Redesigning a minibinder against a TatD family hydrolase

The target was a TatD family hydrolase, or possibly one domain of it. Its binding site consisted mostly of loops, with aromatic and aliphatic patches set among charged side chains.

Target sequence: MTPKKRDRSWPPADAVEPLAAPVTDNHTHLPVPADTGGPGSEAPLTAAELVGRAAAAGVTRVVTSACEVTTWADSLALARELPGVRVALAVHPNEAVLHTGVRETGPDGLEPRAQAHHTEPLDSVMARLEGTLKANADVVVAVGESGLDFFRTGEKGAATQREAFRAHIALAKDLDLPLQIHDRDAHAACVEVLQADGAPERTVFHCFSGGAELAAVCVEHGWYASIAGPLTYPANGPLREAVAVLPDELLLVETDAPYLPPKRWRGRPNASYLMGDTVRFLAEQRGLGEERLCLRLQATTDAVYGTW

Starting minibinder, 67 residues: MSDSEELFEFLLQQLKSLFDKSYEENGGDDDYLEILLYQFLSSLRSSGNLNFRELQEFYNLVYDRFF

The binder's second helix made most of the contacts, touching target L110, F151, Y233 and Y259, while its third helix reached target R6, R8 and the loop around P39. All structures and outcomes here were computed, and none was confirmed by experiment. Each variant was built on the incumbent, the best design so far, and compared with it. Residues belong to the binder unless marked as the target's.

1. The first variant was L7R/Q39R. L7 had no steady target contact, and Q39 lay against target F151 and R184. The variant ranked better and became the incumbent. R39 kept both contacts and added a salt bridge to target D185, while R7 touched target R113. Each new arginine sat near a target arginine, so the bridge and added packing may have outweighed some repulsion, though neither mutation was tested alone.

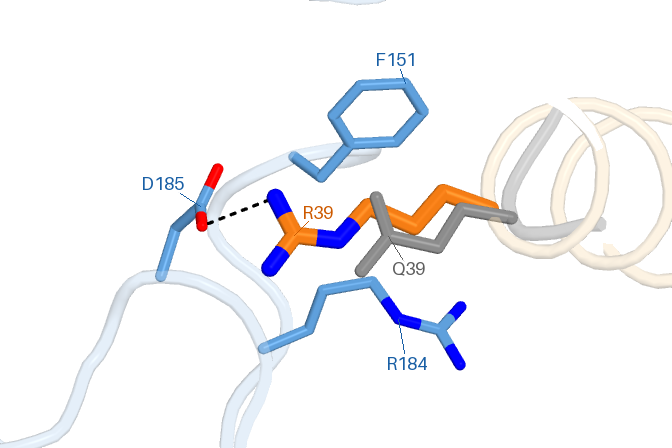
Q39R beside target F151, R184 and D185, with the old side chain gray, the new one orange and target residues blue. The close-ups each come from a single predicted structure, whose polar contacts are dashed; the discussion ignores those that don't recur across predictions.

2. Next came N49V/Y63L. N49 hydrogen-bonded to the backbone of target E111 and touched target R113, while Y63 rested on target R6, R8 and G267. Predicted affinity fell, and the incumbent stayed. The binder shifted, V49 made only a backbone hydrogen bond to target R113, and L63 retained only target R8. Valine's side chain cannot hydrogen-bond and leucine covers less surface than tyrosine, so either could have contributed.

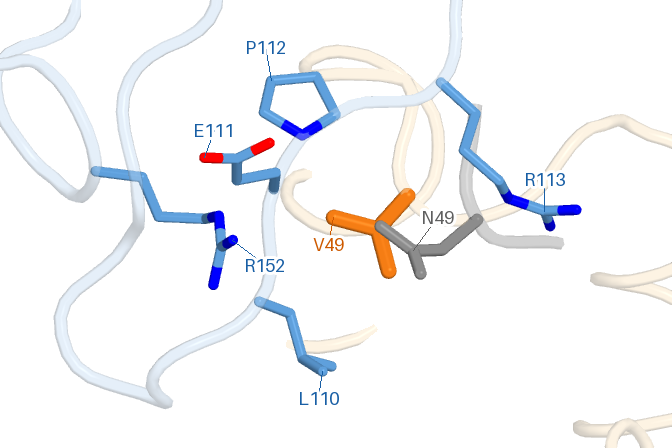
N49V with target E111, P112 and R113.

3. F40I/Y59F altered two aromatics: F40, which touched target L110, and Y59, which touched target P39. This variant ranked far worse and was dropped. I40 met target F151 instead, F59 stayed on target P39, and Y38 lost its contacts with target R184. The ring at position 40 may have helped seat the helix, although the missing hydroxyl at 59 could also have mattered.

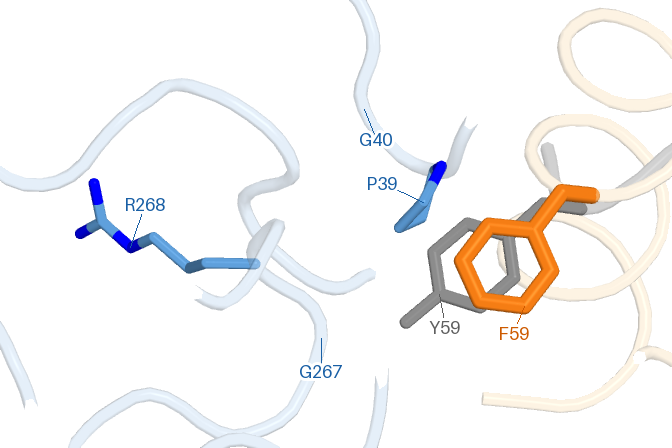
Y59F with target P39, G40, G267 and R268.

4. In D30W/G48Y, the old aspartate had only grazed target R266, and the glycine's backbone had hydrogen-bonded to target Q115. Predicted binding was greatly reduced, and neither mutation was kept. W30 found no new partner, while Y48 lay against target L110 and R113 in a shifted pose. Glycine allows backbone angles that other residues resist, so tyrosine may have distorted the binder's loop.

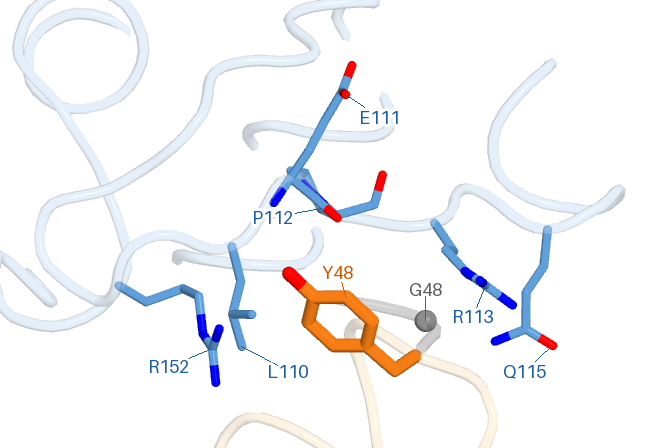
G48Y with target L110, R113 and Q115.

5. D30E/Y38L lengthened the acid near target R266 and replaced a tyrosine that hydrogen-bonded to target R184 and D256 and nestled against target R184, Y259 and L260. The pair was predicted to destabilize the complex strongly and was discarded. E30 formed a salt bridge with target R266, but L38 reached only target L260. Losing the tyrosine's ring and hydroxyl probably cost more than the bridge returned.

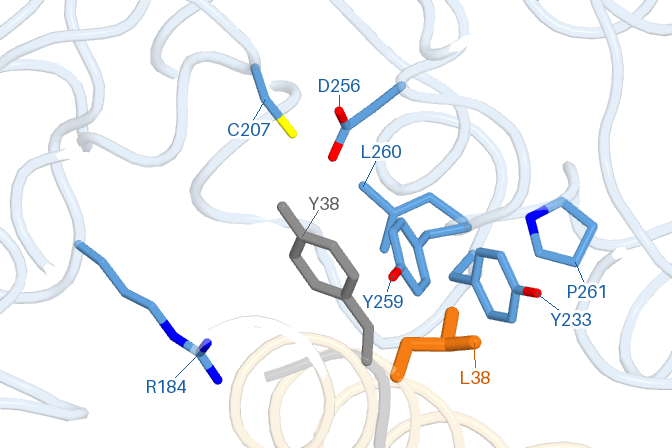
Y38L with target R184, D256, Y259 and L260.

6. R45D/F67H followed. R45 formed salt bridges with target D35 and E68, whereas the terminal F67 scarcely reached target R6. Predicted affinity fell sharply, leaving the incumbent in place. H67 touched target K4 and R6, but D45 lost both bridges and sat near target E68. Turning attraction into repulsion at this acidic patch was the likelier cause.

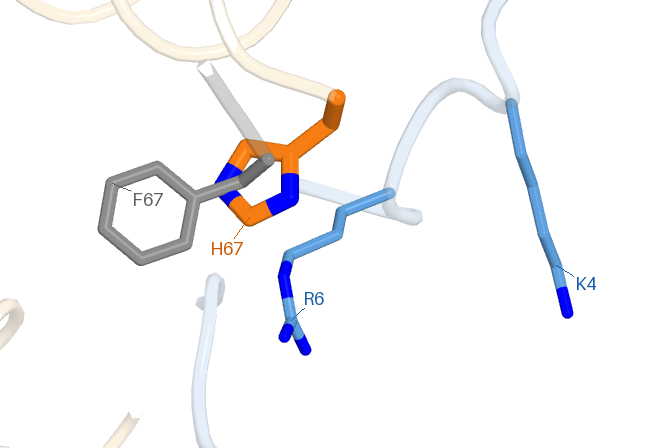
F67H with target K4 and R6.

7. E34F/S42H changed two residues of the second helix. E34 lay against target Y233, and S42 hydrogen-bonded to target R184. Predicted binding improved, and both mutations were carried forward. F34 leaned on target R266, while H42 kept the hydrogen bond and added packing against target H92 and Y259. Y38 lost its hydrogen bonds but gained contact with target P261. The two new rings plausibly covered more of the target's surface.

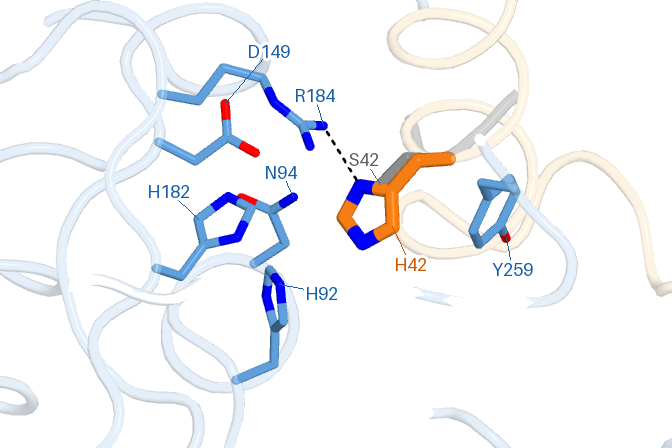
S42H with target H92, R184 and Y259.

8. The next variant was L18V/L55F. L18 touched target D108 and F151, and L55 brushed target Y259. It ranked much lower and was set aside. V18 kept only target F151, F55 met target P39, and L36 and F52 lost contact with target F151 and G37, respectively. These modest changes did not readily explain so large a drop; disturbed packing within the binder was one possibility.

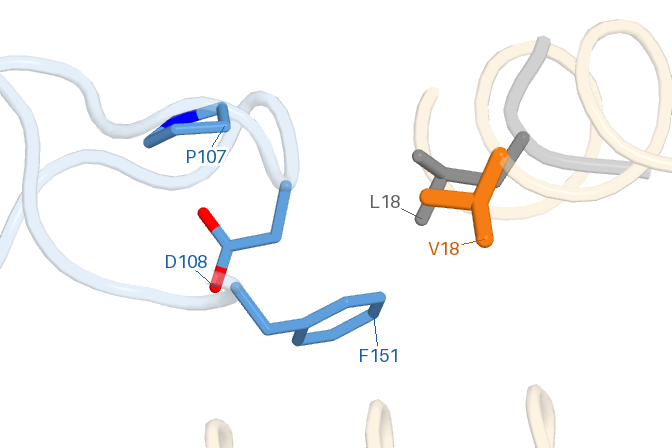
L18V with target P107, D108 and F151.

9. S43Y/S47N enlarged two serines. S43 hydrogen-bonded to target D108, while S47 touched target R152 and shared a backbone hydrogen bond with target R113. Predicted binding was reduced, so the serines stayed. Y43 traded its hydrogen bond for contact with target L110, F151 and R152, and N47 kept the backbone bond and touched target P112. F40 and L44 both lost target L110, suggesting that the added bulk displaced existing packing.

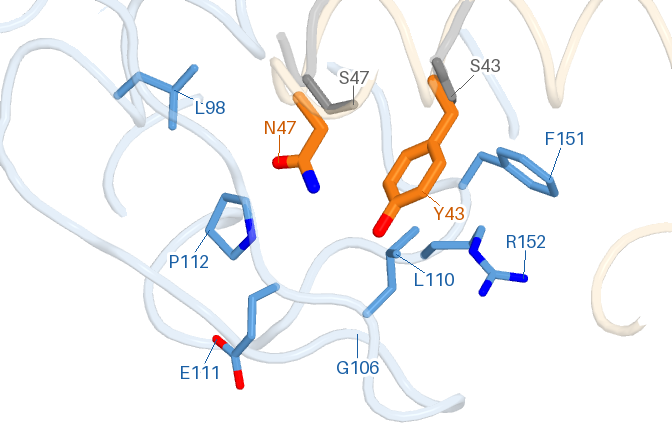
S43Y and S47N with target L110, P112, F151 and R152.

10. L11F/L44M centred on target L110, which L11 grazed and L44 contacted. Predicted binding was essentially unchanged, and the incumbent was retained. Both new side chains lay against target L110, while N49, F52 and Q56 lost contacts elsewhere. The patch appeared to tolerate these hydrophobic replacements without rewarding them.

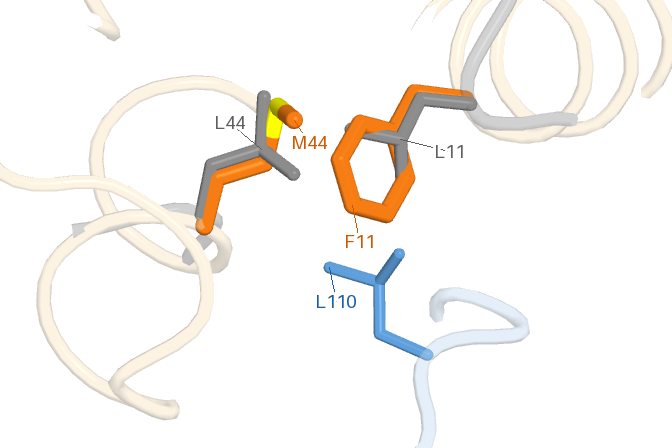
L11F and L44M with target L110.

11. F40V/F52D removed one ring from target L110 and another from the target loop spanning D35 to G38. The variant ranked far lower and went no further. V40 touched target F151 instead, as I40 had, and D52 put a negative charge beside target D35, which lost its salt bridge with binder R45. Lost aromatic packing and charge repulsion probably both contributed.

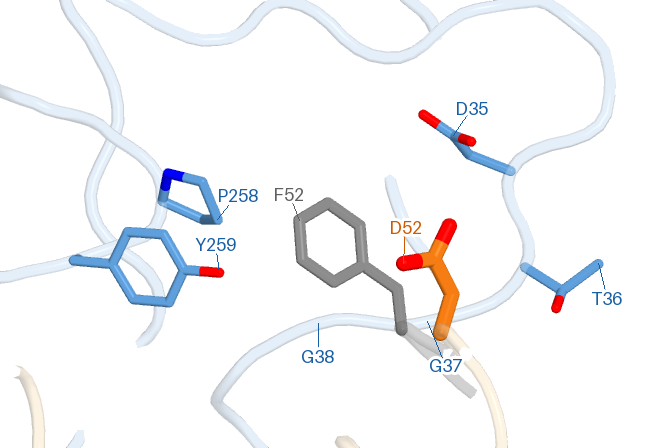
F52D with target D35, T36, G37 and G38.

12. In L11K/D31N, the leucine had made only glancing contact with target L110. D31 had touched target Y233 and A235, hydrogen-bonded to the latter's backbone and formed salt bridges with target K263 and R266. Predicted affinity fell steeply, and the incumbent stood. N31 hardly reached target A235, and K11 sat near the like-charged target R113. Losing the aspartate's network was a likely cause, perhaps compounded by the lysine.

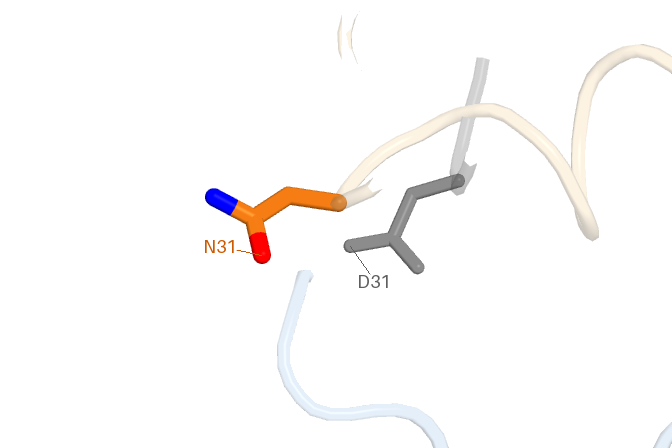
D31N, with the old binder laid onto the new pose and no target residue close enough to draw.

13. D30E/S46T added one carbon to each of two side chains. D30 grazed target R266, and S46 touched and hydrogen-bonded to target N94. The pair was predicted to stabilize the complex, and this variant became the incumbent. E30 formed salt bridges with target R6 and R266, while T46 kept the serine's contacts. Glutamate's longer reach may have helped, which would point to Y38L as the liability in variant 5, but threonine's share remained unresolved.

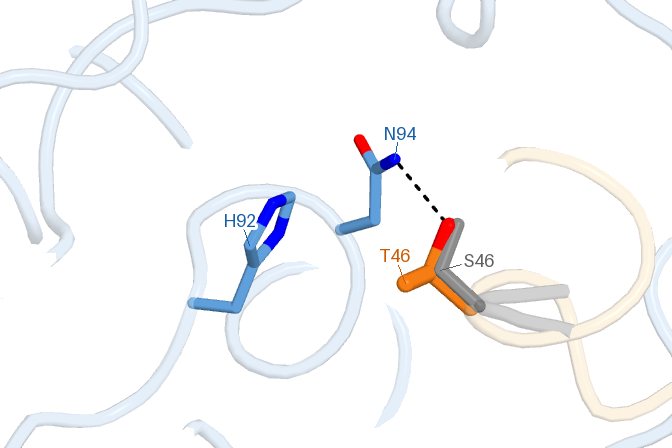
S46T with target H92 and N94.

14. Q14K/Y63L replaced a glutamine that brushed target G109 and the tyrosine resting on target R6, R8 and G267. The variant ranked about the same and was not adopted. K14 settled against target G109, and L63 again kept only target R8. Unless the lysine offset a loss, the tyrosine was dispensable, making N49V the likelier problem in variant 2.

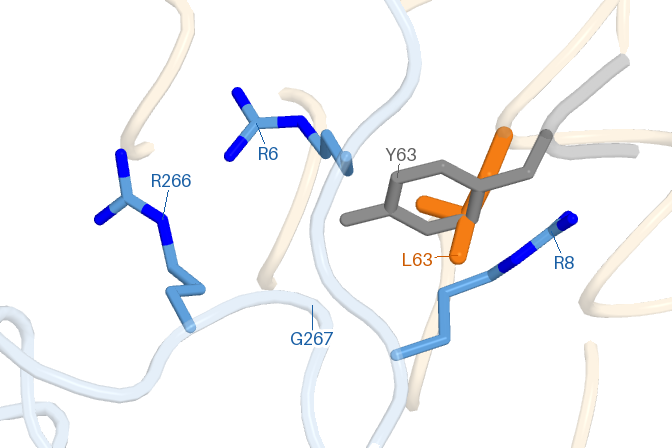
Y63L with target R6, R8, R266 and G267.

The best design overall was variant 13, which carried L7R/D30E/E34F/Q39R/S42H/S46T. It ranked far better than the start, and its interface was predicted with confidence.

Final sequence: MSDSEERFEFLLQQLKSLFDKSYEENGGDEDYLFILLYRFLHSLRTSGNLNFRELQEFYNLVYDRFF

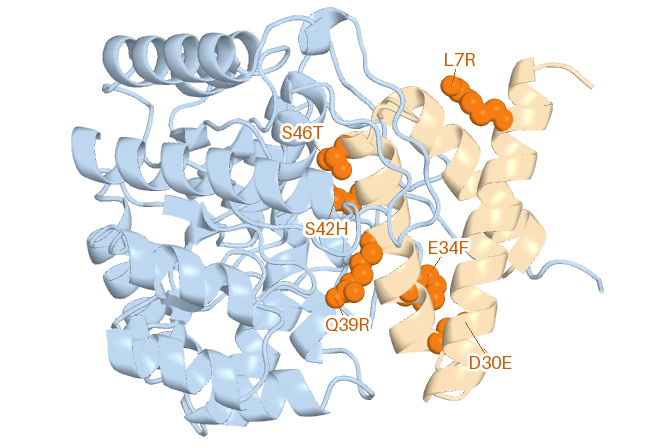
The final complex, with the target pale blue, the binder pale orange and side chains that differ from the start as orange spheres.

Because mutations came in pairs, the preferences at single positions remained inferences. The predictions favored a second helix whose charges complemented the target: acids at 30 and 31 for the patch of target R6, K263 and R266, arginine at 39 for target D185, and arginine at 45 for target D35 and E68. They also favored rings at 34 against target R266, at 38 and 42 around target Y259, at 40 on target L110, and at 52 on the target loop from D35 to G38. Small polar side chains suited 43, 46 and 47, with glycine and asparagine in the loop at 48 and 49. Positions 11 and 44 appeared to accept other hydrophobic residues, and 63 a leucine. By these predictions, the changes to avoid were removing the rings at 38, 40 or 52, neutralizing 31, placing acids beside target D35 or E68, and crowding 43 or 48 with bulky side chains.